Researcher: The surface this nanobody covers on SpoIIID, a sporulation transcriptional regulator from Bacillota, is mostly helical and mixes charged side chains with nonpolar ones.

The target sequence is MQNYIRKRAVRIAQHIIQTTDTVRQTAEVFGISKSTVHKDVSERLPRINKQLAEEVKQVLDKNKAERHLRGGEATRQKYAHYTSSQLQTNSNSFK

The starting nanobody is EVQLVESGGGVVQPGGSLRLSCAASGSIASVIIMAWYRQAPGKQRELVALIHSDGDTFSADSVKGRFTISRVNAKDTVYLQMNSLRPEDTALYYCYMIDAVRRRSPRYWGQGTLVTVSS

A model of the two together, with the target as the first chain:
Amino acid sequence: MQNYIRKRAVRIAQHIIQTTDTVRQTAEVFGISKSTVHKDVSERLPRINKQLAEEVKQVLDKNKAERHLRGGEATRQKYAHYTSSQLQTNSNSFK
Amino acid sequence: EVQLVESGGGVVQPGGSLRLSCAASGSIASVIIMAWYRQAPGKQRELVALIHSDGDTFSADSVKGRFTISRVNAKDTVYLQMNSLRPEDTALYYCYMIDAVRRRSPRYWGQGTLVTVSS
Repeated sequence: MQNYIRKRAVRIAQHIIQTTDTVRQTAEVFGISKSTVHKDVSERLPRINKQLAEEVKQVLDKNKAERHLRGGEATRQKYAHYTSSQLQTNSNSFK
Repeated sequence: EVQLVESGGGVVQPGGSLRLSCAASGSIASVIIMAWYRQAPGKQRELVALIHSDGDTFSADSVKGRFTISRVNAKDTVYLQMNSLRPEDTALYYCYMIDAVRRRSPRYWGQGTLVTVSS
């Protein structure tokens, strides 16, 4: 494994743990593909630092769980926000 | 909260040098990542160079040995020294920062500074 790939895998892991970024967000930060991020943390990182790989996996598993919840919630929040803004505009005549 | 203002772009001949600056409106002491990205016409934005809070750096293969990112916390500024410029380095260059403020670690982008390398 080339040294720059080892260093990149560790930096990606540290970034994900510190920021809770998704694979997509992390790929954008580091200027690499999502598949490269995934390979670095799922395949390469366990060979470098198994504990760090497990910490990253926990963050990504939590993000995946929250994405499913947030996917439905984000849609409702957009609609609720639009409706709430219309209601607040009309309600300002009472307050 | 932090505004980023790039400067130092311009027109330069191949083989020339430019130094880009990115001034932050507030302290960068808590910034964990500072980076330069670039976007050439018709291409996707790509990472050029990145510097971590401990001073460690990463550069894209296309600029290794030619571009150096640095930071000066006392000036709240990040720099990109660009040497041995080539026509393919022509792009709009963006400053980017990730702050370590709790919760979501906010992200800041500059408006960009244009670098044109032409003979």

How does the binder sit on that surface?

Modeller: Every structure and outcome here is computed, and none rests on a binding measurement. Numbering runs sequentially along each chain, with no antibody scheme. The binder's CDR1 lies against target His15 and Gln18, CDR2 faces Lys7, Arg11 and Phe30, and CDR3 reaches Thr19, Asp21 and Val29. In the framework, Tyr37 hydrogen-bonds to the backbone of target Glu28 and Val29, and Leu47 rests on Phe30. Each mutant is compared with the working design, the best one up to that point.

Researcher: Take M34A in the binder's CDR1. Met34 has no lasting contact with the target.

Modeller: The ranking is essentially unchanged, so the starting sequence remains the working design. Ala34 makes no contact either, which suggests that the interface depends little on this side chain.

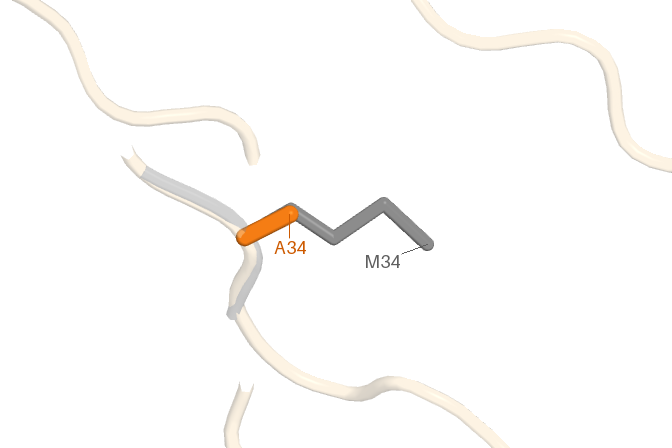
M34A, with no target residue near enough to draw; in the close-ups the old side chain is gray, the new one orange and target residues blue. Only one of the repeated predictions is pictured each time, with dashes for its possible hydrogen bonds; the text follows the consensus of the predictions, so the two can differ.

Researcher: What about I33F? Ile33, also in CDR1, rests against target His15.

Modeller: That is disfavored by the calculation, and Ile33 stays. The mutant has no reliable placement on the target, so its contacts cannot be read. A rigid phenyl ring may be too bulky for the space that isoleucine fills.

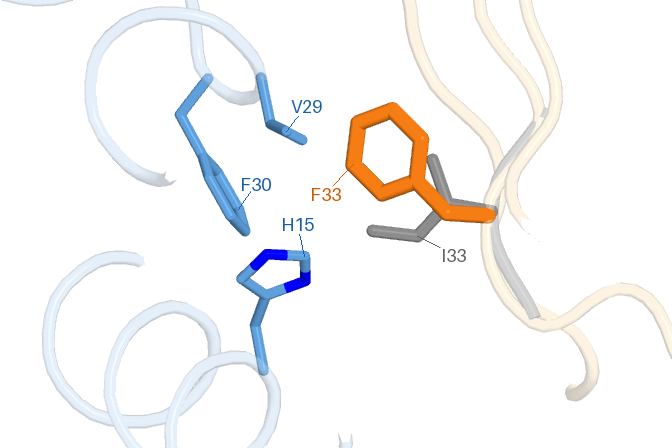
I33F overlaid on the earlier pose, with target His15, Val29 and Phe30.

Researcher: And I32L+D54N+R107W? Ile32 in CDR1 touches target Gln18, while Asp54 in CDR2 and Arg107 in CDR3 form salt bridges with target Arg11 and Asp21, respectively.

Modeller: It ranks lower and is set aside. The binding arrangement becomes uncertain. Neutral asparagine and tryptophan cannot form those salt bridges, a plausible cost, but the effects of the three mutations cannot be separated.

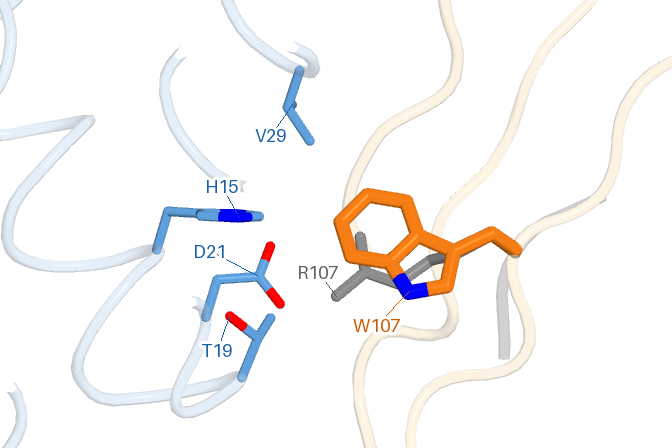
R107W overlaid on the earlier pose, with target His15, Thr19, Asp21 and Val29.

Researcher: Phe58, in CDR2, only grazes target Phe30. What does F58M do?

Modeller: The calculation strongly favors it, and it becomes the working design. Met58 lies against both Arg8 and Phe30 of the target. The binder also shifts, bringing its Ile33 onto target Phe30 and its Asp56 into closer packing with target Lys7. A flexible, nonpolar methionine can probably follow this surface where a stiff ring cannot, letting its neighbors settle in too.

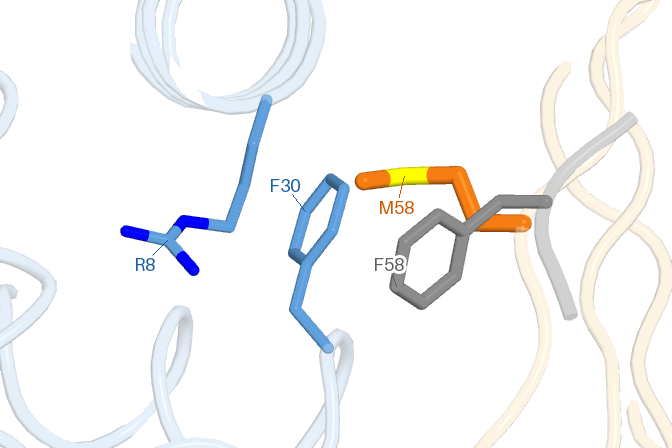
F58M with target Arg8 and Phe30.

Researcher: Leu50, in the same CDR, makes light contact with target Val29 and Phe30. How does L50Y fare?

Modeller: It ranks far lower, so Leu50 is kept. No dependable pose emerges. My inference is that a large ring with a polar hydroxyl crowds this nonpolar spot. A light contact need not mean there is room to spare.

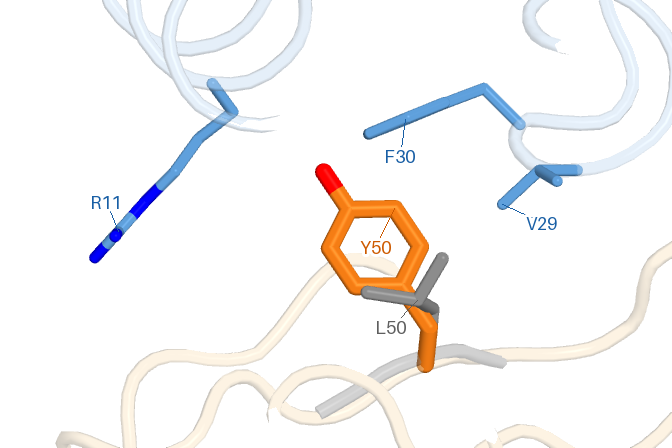
L50Y overlaid on the earlier pose, with target Arg11, Val29 and Phe30.

Researcher: Consider H52F. His52 in CDR2 sits against target Arg11 and Phe30.

Modeller: This one is favored by the calculation and joins F58M in the working design. Phe52 touches the same residues, with a shift in pose. The gain probably lies in the character of the contact: a nonpolar ring suits Phe30 and the hydrocarbon stretch of Arg11, without histidine's polar nitrogens to satisfy.

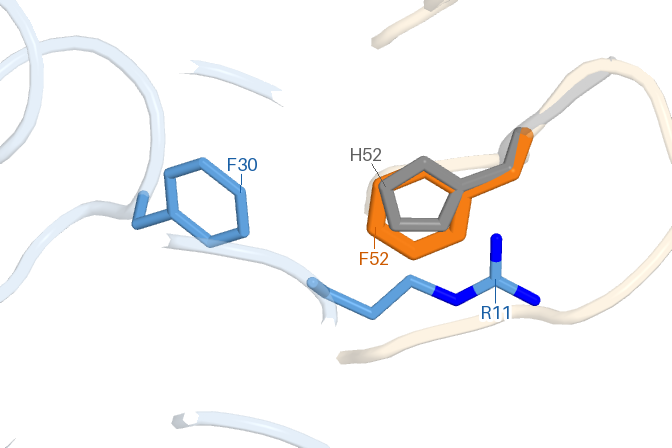
H52F with target Arg11 and Phe30, the old binder overlaid on the new pose.

Researcher: What happens with D54Y? The binder's Asp54 is salt-bridged to target Arg11.

Modeller: The mutant ranks much lower, and Asp54 stays. The binder moves, and Tyr54 finds no stable partner. Tyrosine can stack against arginine in principle, but here the charge pair is lost with nothing in its place, which likely explains the drop.

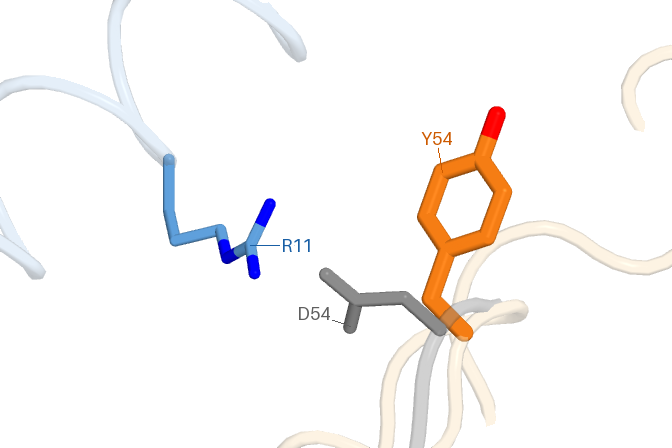
D54Y with target Arg11.

Researcher: Take V31I+S105A+R107H. Val31 in CDR1 has no regular target contact. In CDR3, Ser105 touches target Thr19 and Arg107 pairs with target Asp21.

Modeller: The combination is disfavored and is not carried forward. In a shifted pose, Ile31 still contacts nothing, Ala105 keeps Thr19, and His107 only brushes target Asp21 and Val29. Histidine is shorter than arginine and mostly uncharged, so the missing salt bridge is the likeliest cause, though this mutant does not isolate it.

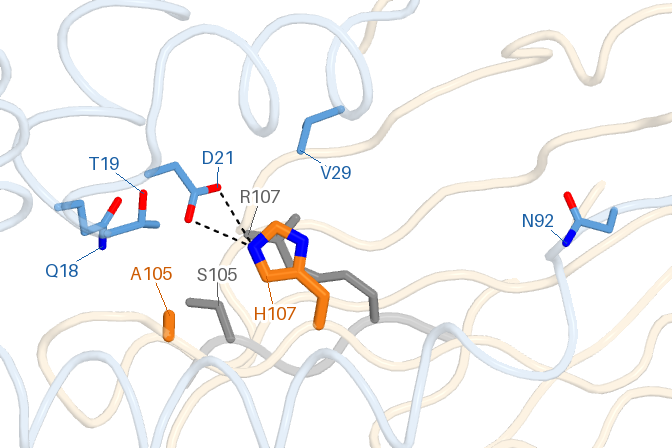
R107H and S105A with target Gln18, Thr19, Asp21, Val29 and Asn92.

Researcher: And R107E alone, reversing the charge of the binder residue that pairs with target Asp21?

Modeller: It is strongly disfavored, so Arg107 remains. Glu107 has no lasting contact, the pose changes, and binder Ile32 comes away from target Gln18. An acid would be expected to repel Asp21. The loss over in CDR1 suggests that this salt bridge helps orient the whole nanobody.

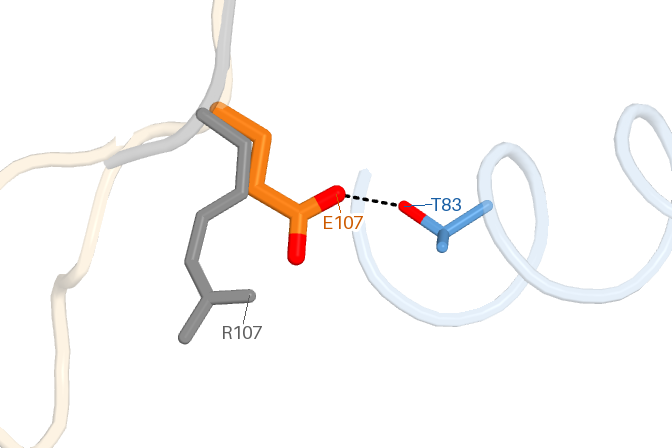
R107E with target Thr83, the old binder overlaid on the new pose.

Researcher: What of F52Y+D54E+R107Y? Binder Phe52 lies on target Arg11 and Phe30, Asp54 pairs with Arg11, and Arg107 pairs with Asp21.

Modeller: That ranks far below the working design, which stays as it is. The prediction cannot settle on a placement. Tyr107 gives up the positive charge, in keeping with the earlier losses there, but the added hydroxyl at 52 or the longer acid at 54 could also contribute.

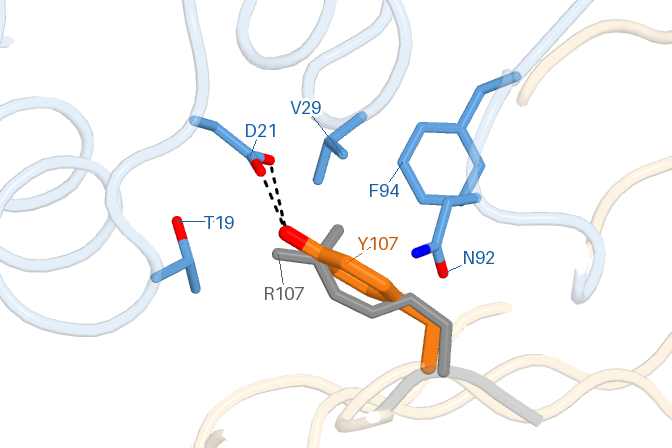
R107Y with target Thr19, Asp21, Val29, Asn92 and Phe94.

Researcher: R103E reverses another CDR3 charge. Arg103 has no consistent contact with the target.

Modeller: The calculation is indifferent, and the mutation is not adopted. Glu103 has no partner either. The same substitution is very costly at 107, so a charge seems to matter through its local pairing more than through its effect on the loop's net charge.

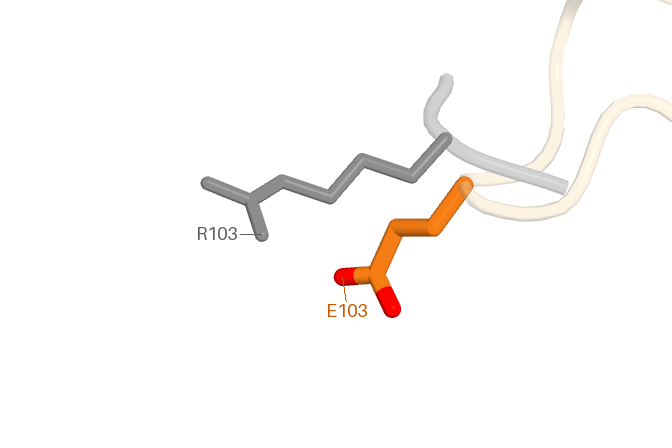
R103E, with no target residue near enough to draw.

Researcher: How about F52E+D54S+R102N? Binder Phe52 touches target Arg11 and Phe30, Asp54 bridges to Arg11, and Arg102 in CDR3 has no regular contact.

Modeller: It is heavily disfavored and is dropped. Glu52 does form a salt bridge with Arg11, but the contact with Phe30 is gone. Ser54 and Asn102 have no stable partners, and as the binder shifts, its Asp56 loses a salt bridge with target Lys7. The new charge pair apparently cannot make up for the combined losses.

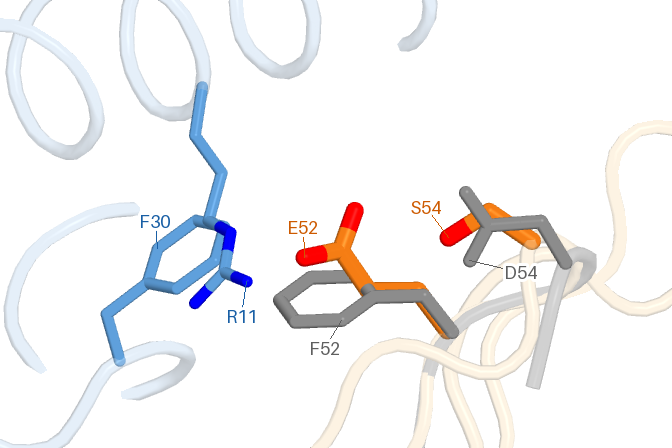
F52E and D54S with target Arg11 and Phe30, the old binder overlaid on the new pose.

Researcher: What does S105A do by itself? The binder's Ser105 rests on target Thr19.

Modeller: It ranks about level, and the working design keeps serine. Ala105 makes the same contact, so the hydroxyl appears dispensable. This also makes S105A an unlikely cause of the drop with V31I+S105A+R107H.

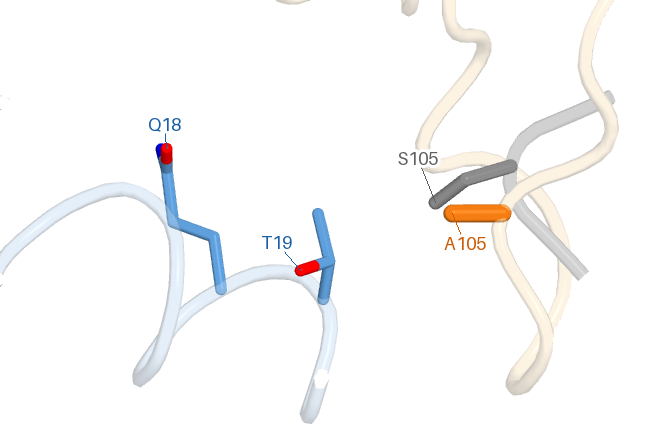
S105A with target Gln18 and Thr19.

Researcher: And R103S, at the binder arginine that has no consistent target contact?

Modeller: There is no appreciable change in rank, and Arg103 stays. Ser103 makes no lasting contact. With positive, negative and small neutral side chains all faring alike, the position appears permissive.

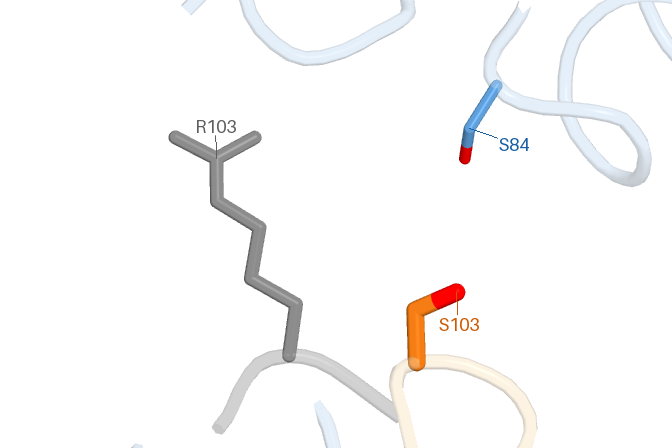
R103S with target Ser84.

Researcher: Consider V31M+D99E+S105A. Neither Val31 in CDR1 nor Asp99 in CDR3 holds a target contact, and Ser105 touches target Thr19.

Modeller: The mutant ranks higher, and all three mutations enter the working design. The pose shifts, yet Met31 and Glu99 have no stable target partners and Ala105 simply keeps Thr19. The contacts do not explain the gain. Since S105A alone is neutral, one or both of the others probably matter, perhaps through loop shape, but neither can be credited individually.

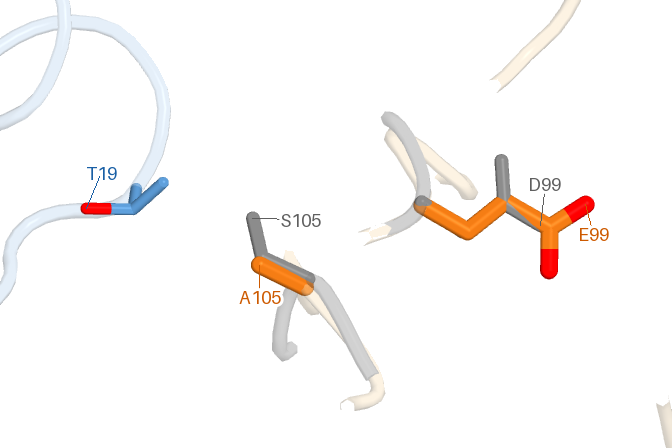
S105A and D99E with target Thr19, the old binder overlaid on the new pose.

Researcher: What about A29S+I98V+R107H? The binder's Ala29 in CDR1 has no regular contact. In CDR3, Ile98 lies against target Val29 and Arg107 pairs with target Asp21.

Modeller: The calculation strongly disfavors it, leaving the working design unchanged. Ser29 makes no contact, the shorter Val98 only skims target His15 and Val29, and His107 has a hydrogen bond to Asp21 in place of the salt bridge. The binder moves so that its Tyr96 meets target Val29, while its Met58 leaves target Phe30. Looser nonpolar packing and the lost charge pair may both contribute.

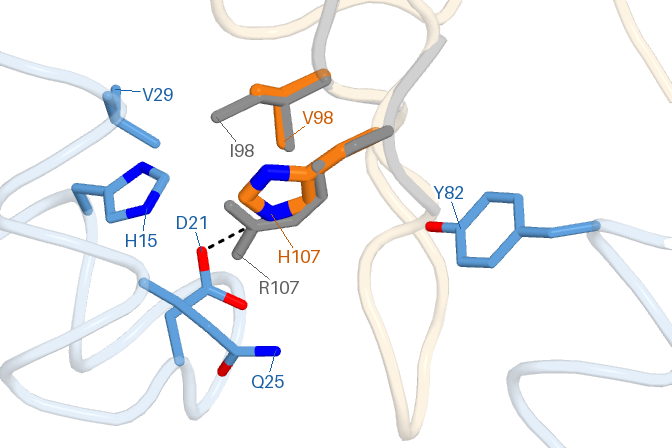
R107H and I98V with target His15, Asp21, Gln25, Val29 and Tyr82, the old binder overlaid on the new pose.

Researcher: The binder's Met58 lies against target Arg8 and Phe30. How does M58P compare?

Modeller: It ranks far lower, so methionine is retained. Pro58 holds no target contact, and in the altered pose binder Ile33 and Leu50 both lose Phe30. Proline lacks methionine's reach and may also distort the backbone. Together with F58M, this suggests that position 58 influences how the surrounding nonpolar residues meet Phe30.

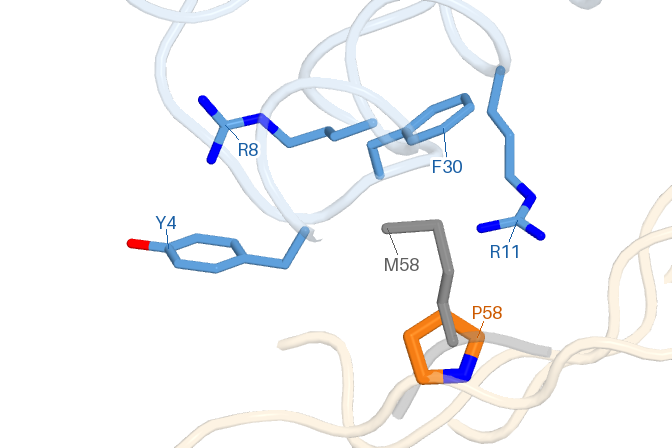
M58P with target Tyr4, Arg8, Arg11 and Phe30.

Researcher: Take I33M+L50I+F52D. All three binder residues touch target Phe30. Ile33 also meets target His15 and Val29, and Phe52 meets Arg11.

Modeller: It is disfavored by a wide margin and is not kept. No trustworthy pose is predicted. Asp52 would put a charge beside Phe30, as in the poorly ranked mutant containing F52E, while the other mutations reshape the neighboring packing. Any of them could be responsible.

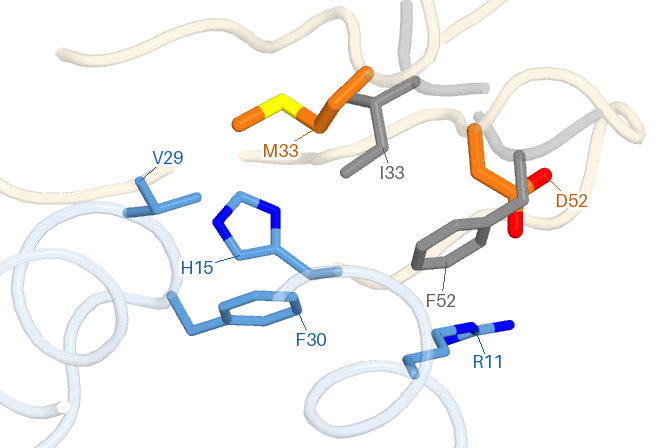
I33M and F52D with target Arg11, His15, Val29 and Phe30.

Researcher: Which design comes out best overall?

Modeller: The one carrying V31M+H52F+F58M+D99E+S105A. It ranks far above the start, and its interface is predicted with confidence.

Its sequence is EVQLVESGGGVVQPGGSLRLSCAASGSIASMIIMAWYRQAPGKQRELVALIFSDGDTMSADSVKGRFTISRVNAKDTVYLQMNSLRPEDTALYYCYMIEAVRRRAPRYWGQGTLVTVSS

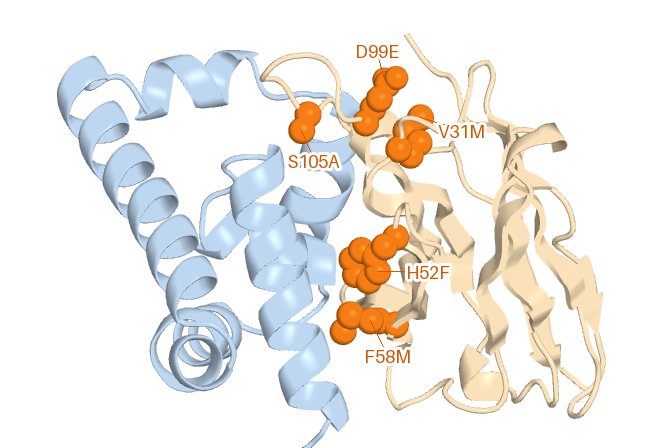
The final complex, with the target pale blue, the binder pale orange and the side chains that differ from the start as orange spheres.

Researcher: So what does this target want from a binder?

Modeller: The predictions favor a well-fitted nonpolar cluster around target Val29 and Phe30, formed by the binder's Ile33, Leu47, Leu50, Phe52, Met58 and Ile98. The clearest gains come from a nonpolar ring at 52 and a long, flexible side chain at 58. Binder Tyr37 keeps its hydrogen bonding to the target backbone there, although no mutant tests it.

They also favor complementary charges around that cluster: binder Asp54 and Asp56 facing target Arg11, and binder Arg107 facing target Asp21. Every mutant that replaces Asp54 or Arg107 ranks lower. Against target Thr19, a small residue at binder position 105 is enough, whether serine or alanine, and positions 34 and 103 tolerate the substitutions tried.

The changes to avoid, by these predictions, are aromatic rings at binder positions 33 and 50, proline at 58, and loss of the charge at 54 or 107. Acids at 52 also look unpromising, though they appear only alongside other mutations.